Fitting a nanobody to an AraC-type DNA-binding domain

How does a binder cover a nonpolar surface that is hemmed in by both positive and negative charges? This site, on an AraC-type DNA-binding domain-containing protein from Eubacteriales, poses that problem. Its helices and loops present valine, leucine, proline and phenylalanine among arginines and glutamates, and any polar group buried along with them needs a partner to replace the water it loses.

The target sequence is: MMMYDDFIRRVHKHRTNPNLSMQIQKCVDYIEMNLDKKIVAEDLAALVGYTEYYLTHKFKEETGLSVTNYVKFAKVERAKVLLKSTPFSVREISEQLGFSTRNYFSAVFQQVTGKTPMEFRET

The starting nanobody is: QVKLQESGGGLVQPGESLTLSCAVSVRISGLYYVGWYRQAPGKQREMVASITRSGGTYYLDSVKGRFTVSRDNTKNTVKLQMNSLKPEDTAIYYCNALKLRLFSVTHYWGQGTQVTVSS

Computed backbone of the complex, before any changes:
């Protein structure tokens, strides 16, 4: 929960006052446009011509989060929006966000927000 | 900023077909989905069909197998093929698009086109 709040704060800061290097900004843009897919550090490293080791260090240095946690929190944030703004089922949202199963999506969502997707929709 | 213009509505007999079209003023690839809602008198507006940026489709249960949503990214249009129309399909049909950023959502709506299936 505290790490997720930090994600929200950092993402808002970078979107309004971007201090990201061109390479890390390209990674963040890629993540936002491709949340329907499984995203791993290797993909981002290839995108910007870095080794995976250098990317993971640079990404965390500039964003404050690991690639894994950044992607996880970004998917959860989009899930929250979809749950409130569309009639899509939990299963449909999990598929749209590139989760392998609905159960895994629900577990991740609950881990981050403290609620199941259905509980969140009802609030 | 995003403008949606529907066409193709009209009056038809039960069992007939109609094709609705929605012209979109921006690249469809920049939108999370484009789709169709409908609203019958005295009822809530409901999503009928949509197609996401990645090509995934959604259909309301009562229209599955009868309606098909499709898009043409070159012409910036989204179409709803409505087959085997029934009187309960009578409604105003609205083109709808969703633009998603990480923390914000914007719905865009067309003016609507009337579909009437005589009883």
């Amino acid at each position: 929960m505290m790490m997720y709040d930090d994600f929200i704060r950092r993402v808002h800061k970078h979107r309004t006052n971007p201090n990201l290097s061109m390479q890390i900004q390209k990674c963040v843009d890629y993540i936002e446009m491709n949340l329907d897919k499984k995203i791993v550090a290797e993909d981002l490293a290839a995108l910007v011509g870095y080794t995976e080791y250098y990317l993971t260090h640079k990404f965390k240095e500039e964003t404050g989060l690991s690639v894994t946690n950044y992607v996880k929190f970004a998917k959860v944030e989009r899930a929250k929006v979809l749950l409130k703004s569309t009639p899509f089922s939990v299963r449909e949202i999990s598929e749209q966000l590139g989760f392998s199963t609905r159960n895994y999506f629900s577990a991740v969502f609950q881990q981050v927000t403290g609620k199941t997707p259905m509980e969140f929709r009802e609030t | 900023q995003v403008k949606l213009q529907e066409s193709g509505g009209g009056l038809v007999q039960p069992g007939e077909s109609l094709t609705l079209s929605c012209a979109v003023s921006v690249r469809i690839s920049g939108l999370y989905y484009v789709g169709w809602y409908r609203q019958a008198p005295g009822k809530q507006r409901e999503m009928v069909a949509s197609i996401t940026r990645s090509g995934g489709t959604y259909y309301l249960d009562s229209v599955k197998g009868r309606f098909t949503v499709s898009r043409d990214n070159t012409k910036n249009t989204v179409k709803l093929q409505m087959n085997s129309l029934k009187p309960e399909d009578t409604a105003i049909y609205y083109c709808n698009a969703l633009k998603l950023r990480l923390f914000s959502v914007t719905h865009y709506w067309g003016q609507g086109t009337q579909v009437t299936v005589s009883s």

All structures and outcomes here come from computation, not from measurement. Residues are numbered sequentially along each chain, without an antibody scheme. Each variant is made from, and compared with, the best design so far, called the template.

The nanobody carrying F103L is predicted to match the template in binding. In CDR3, Phe103 lies against the target's Ile8, Val11, His12, Arg15 and Glu77. The leucine cannot be placed reliably, so contacts do not explain the tie, though it suggests that the ring is dispensable. The template stays as it is.

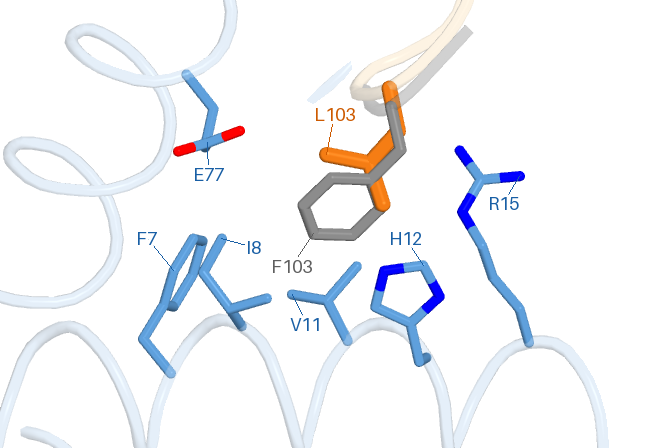
F103L beside target residues including Ile8, Val11 and His12, with the old side chain in gray, the new one in orange and the target's residues in blue. The close-ups each come from a single predicted structure, whose polar contacts are dashed; the text goes by what most predictions agree on, which may be fewer bonds.

Together, L98M and F103M push predicted binding neither up nor down. In CDR3, Leu98 only grazes the target's Leu82 and Thr86, whereas Met98 settles against Thr86. Met103 keeps the target's Val11 and His12 but gives up the ring's other partners. A gain may offset a loss, or neither change may matter much, and neither is kept.

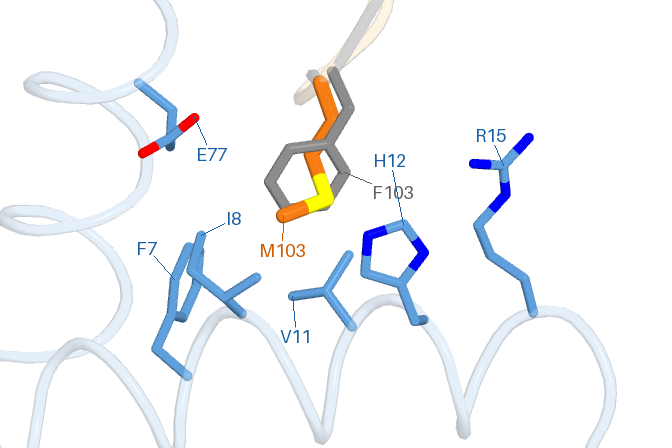
F103M with the target's Ile8, Val11, His12, Arg15 and Glu77.

The pair Y58N and V105I is predicted to weaken binding. Tyr58 in CDR2 rests on the target's Phe88 and Glu92, and Val105 in CDR3 meets the target's Val81. Neither replacement has a dependable modelled position. Asparagine offers much less surface than an aromatic ring, a plausible cost, but the bulkier isoleucine could also contribute.

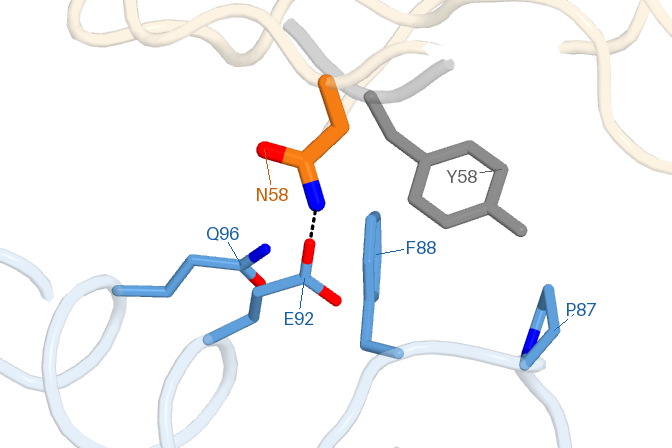
Y58N with the target's Pro87, Phe88, Glu92 and Gln96.

Versus the template, the variant with Y32R and L100Y is expected to bind worse. Tyr32 in CDR1 touches the target's Leu82 and hydrogen-bonds to Gln96, while Leu100 in CDR3 sits against the target's Arg78, Val81 and Leu82. The new arrangement is uncertain. Added positive charge near Arg78, or a ring too large for the leucine's space, could account for the loss.

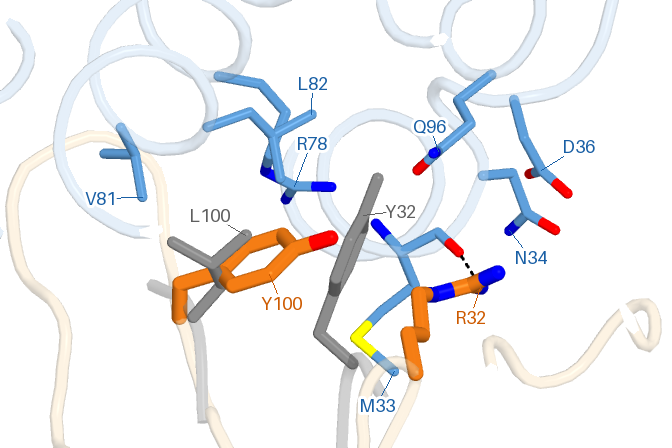
Y32R and L100Y with the target's Arg78, Val81, Leu82 and Gln96.

Judged against the template, the variant with Y58E and R101V has a looser predicted hold. Arg101 in CDR3 lies near the target's Arg15, so valine should remove a repulsion. However, glutamate at binder position 58 takes the ring away from the target's Phe88 and may bring a like charge toward Glu92. This is inference, since neither new side chain is placed with confidence. The starting design remains the template.

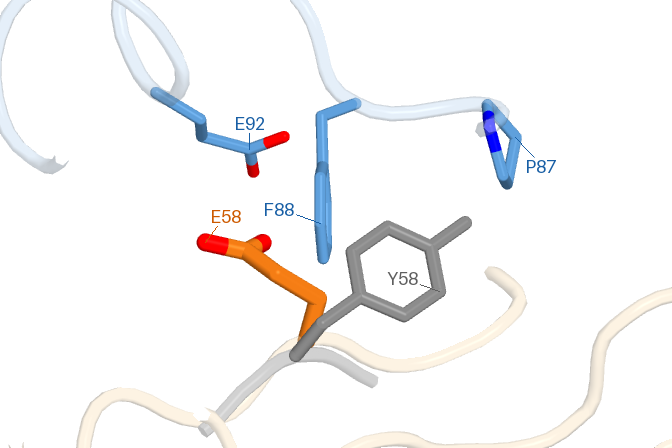
Y58E with the target's Pro87, Phe88 and Glu92.

A first look at G56R with L102Y suggests a large gain in predicted binding. Gly56 in CDR2 has no lasting contact, whereas Arg56 reaches the target's Glu95. In CDR3, Leu102 lies on the target's Val11, Ala74 and Glu77, while Tyr102 lies on Arg15 and Glu32. Elsewhere, binder Tyr58 gains the target's Gln96, and binder Leu100 loses Leu82. Both new side chains plausibly suit charged surroundings, although their contributions cannot be separated. This variant becomes the template.

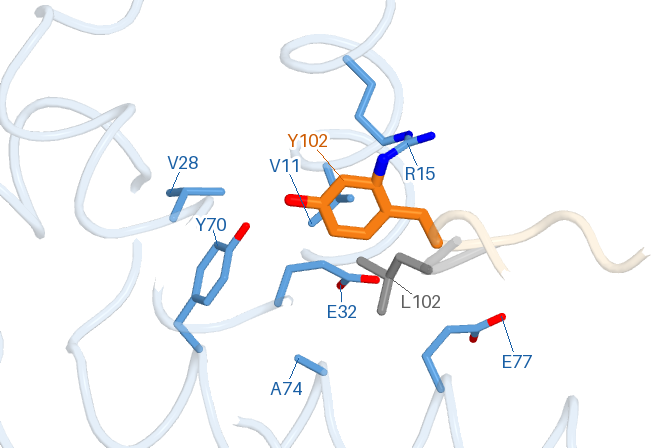
L102Y with the target's Val11, Arg15, Glu32, Ala74 and Glu77.

Carrying L100I, the nanobody is predicted to outperform its new template. Leucine and isoleucine both touch the target's Arg78 and Val81, so the partners alone do not explain the gain. Isoleucine branches closer to the backbone, which may improve the fit or steady CDR3. The mutation is carried forward.

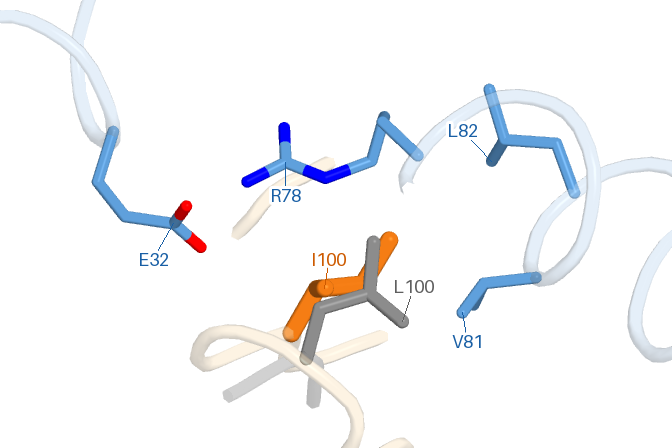
L100I with the target's Glu32, Arg78, Val81 and Leu82.

The combination of I100L and Y102L pushes predicted binding downward. In this template, Tyr102 touches the target's Arg15, Val28 and Glu32, with a hydrogen bond to Asp29 and a backbone hydrogen bond to Glu32. Leu102 keeps the backbone bond but returns to Val11, Ala74 and Glu77. Leu100 regains the target's Leu82, while binder Tyr32 loses Arg78. Undoing the isoleucine is already expected to cost something, so the tyrosine's share remains unclear. The template is retained.

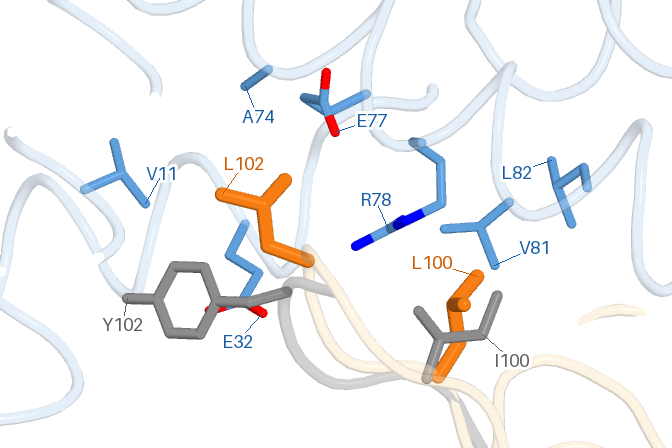
Y102L and I100L with the target's Val11, Glu32, Glu77, Arg78 and Val81.

F103P together with V105A is predicted to strengthen binding. Phe103 contacts the target's Ile8, Val11 and Glu77, and Val105 contacts its Val81 and Ser85. Their replacements do less directly: Pro103 just brushes Val81, and Ala105 skims Val81 and Ser85. Yet binder Arg56 gains the target's Gln96, and binder Tyr102 gains Glu77 and exchanges its backbone hydrogen bond to Glu32 for one from its side chain. The smaller residues, perhaps helped by proline's rigidity, may let the loop seat its neighbours better. Both join the template.

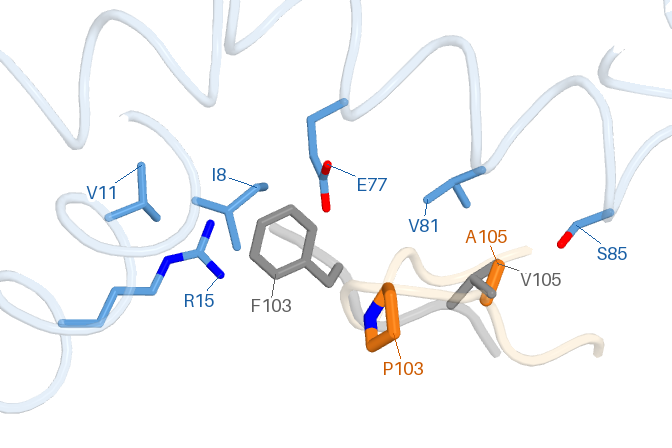
F103P and V105A with the target's Ile8, Val11, Glu77, Val81 and Ser85.

Versus this template, the variant with Y58L and L98S is computed to bind far worse. Tyr58 now spans the target's Phe88, Glu92 and Gln96, whereas Leu98 makes only glancing contact with its Leu82, Ser85 and Thr86. Where the replacements sit is unresolved. Losing the broad ring is a likely cause, but serine might also unsettle the base of CDR3.

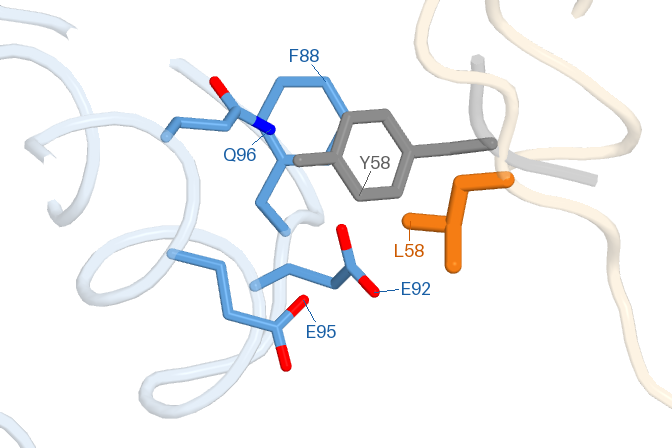
Y58L with the target's Phe88, Glu92, Glu95 and Gln96.

With S50D and Y102F, the nanobody's modelled hold is far looser than the template's. Tyr102 lies among the target's Arg15, Glu32, Glu77, Arg78 and Val81, hydrogen-bonding to Glu32 and Arg78. Phenylalanine lacks the hydroxyl for such bonds. Ser50 in CDR2 lightly touches the target's Phe88, so aspartate could strand a charge beside a nonpolar ring. Either change may be responsible, and the model gives no trustworthy placement for them.

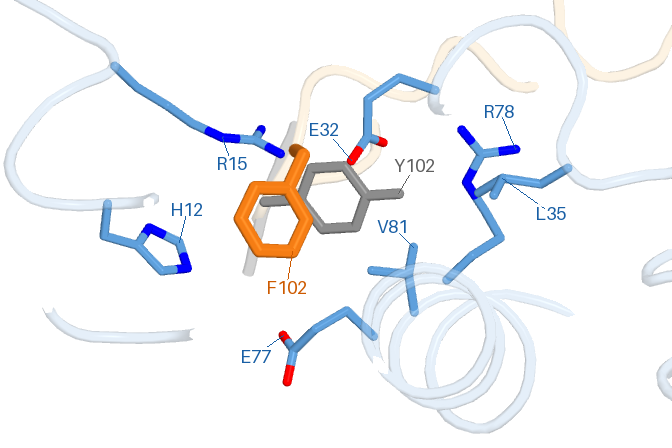
Y102F with the target's Arg15, Glu32, Glu77, Arg78 and Val81.

On its own, Y102E seems neutral for predicted binding. Glu102 keeps contact with the target's Glu77 and Arg78 and forms a salt bridge to the latter, but sits near the like charge of Glu32. Binder Ile100 also picks up the target's Leu82. These gains may compensate for the missing ring, suggesting that a polar partner for Arg78 can take more than one form. The template keeps tyrosine.

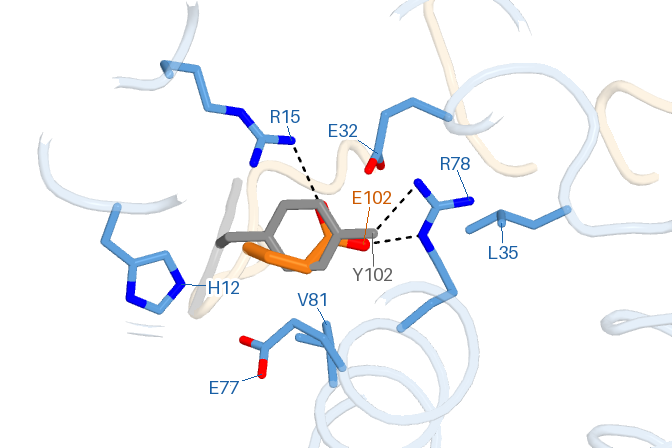
Y102E with the target's Arg15, Glu32, Glu77 and Arg78.

The nanobody carrying R53Q is predicted to bind about as well as the template. Arg53 in CDR2 leans on the target's Met33 but lies close to its positively charged Arg78. Glutamine removes that repulsion while making no persistent contact, and binder Tyr32 loses its packing against the target's Gln96. The effects may cancel, and arginine stays.

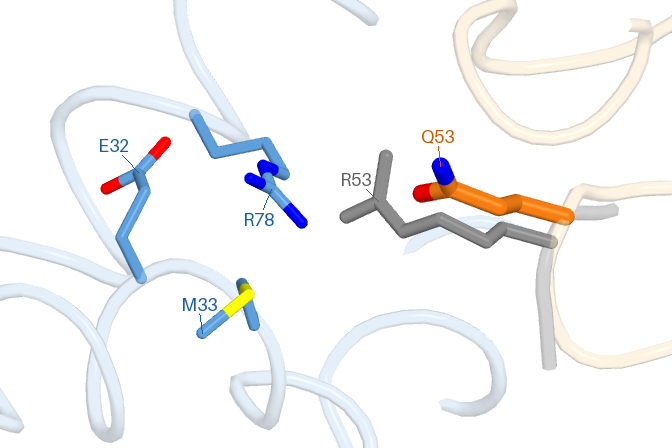
R53Q with the target's Glu32, Met33 and Arg78.

Y58R combined with I100V drives predicted binding sharply downward. Arg58 still touches the target's Phe88 and Glu92, even forming a salt bridge to Glu92, but loses Gln96. Val100 keeps the isoleucine's partners with a smaller side chain. Meanwhile, binder Tyr102 loses its packing on the target's Glu32 and its hydrogen bonds to Glu32 and Arg78, bonding to Glu77 instead. A new salt bridge apparently cannot make up for these changes, whichever mutation causes them.

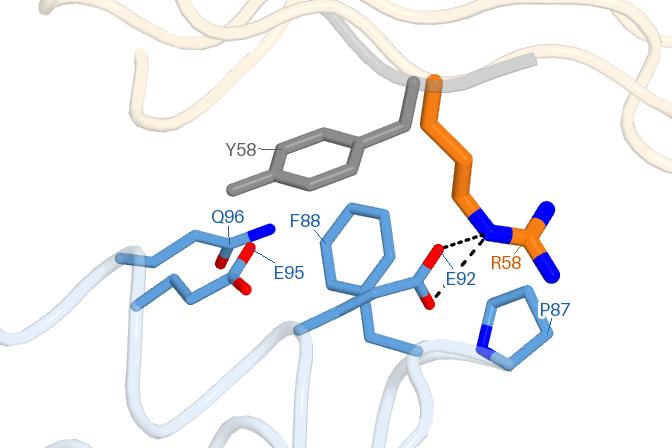
Y58R with the target's Phe88, Glu92, Glu95 and Gln96.

S29A with L98I is predicted to weaken binding. In CDR1, serine and alanine alike scarcely reach the target's Met33. Ile98 keeps faint contact with the target's Leu82 and Thr86 and loses it with Ser85. Such small differences do not explain the result, and neither mutation is kept.

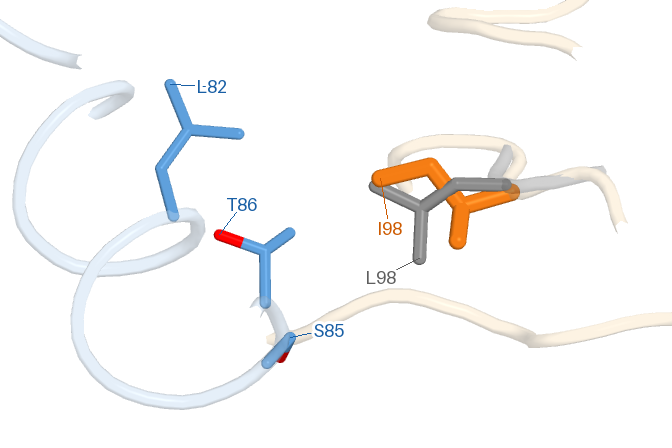
L98I with the target's Leu82, Ser85 and Thr86.

The best design overall carries G56R, L100I, L102Y, F103P and V105A, and is predicted to bind far better than the starting nanobody, with a confidently modelled interface. Its sequence is: QVKLQESGGGLVQPGESLTLSCAVSVRISGLYYVGWYRQAPGKQREMVASITRSGRTYYLDSVKGRFTVSRDNTKNTVKLQMNSLKPEDTAIYYCNALKIRYPSATHYWGQGTQVTVSS

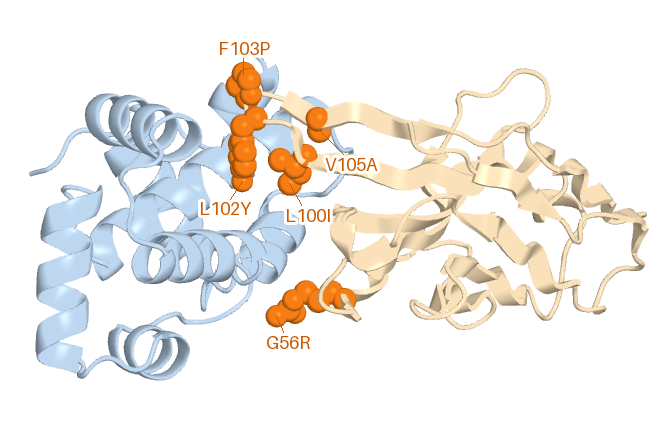
The whole final complex, with the target in pale blue, the binder in pale orange and the side chains that differ from the start as orange spheres.

The predictions favor a binder that covers this target's nonpolar patches while offering polar groups to their neighbours. Around the target's Phe88, that means binder Tyr33, framework Met47 and Tyr58, with Arg56 nearby bonding to the backbone of the target's Glu95. Binder Tyr32 and Thr52 engage the target's Gln96, and His107 bonds to the backbone of its Ser85. Against the target's Arg78 and Val81, isoleucine is preferred to leucine at binder position 100. Position 102 suits a side chain that can bond to Arg78, either tyrosine or glutamate, and the compact pair Pro103 and Ala105 is favored over the larger originals.

The predictions discourage replacing binder Tyr58, since every variant that does so fares worse, although each has a second mutation. With the same caveat, they caution against arginine at position 32, aspartate at 50, serine or isoleucine at 98, tyrosine or valine at 100, and a purely nonpolar side chain at 102.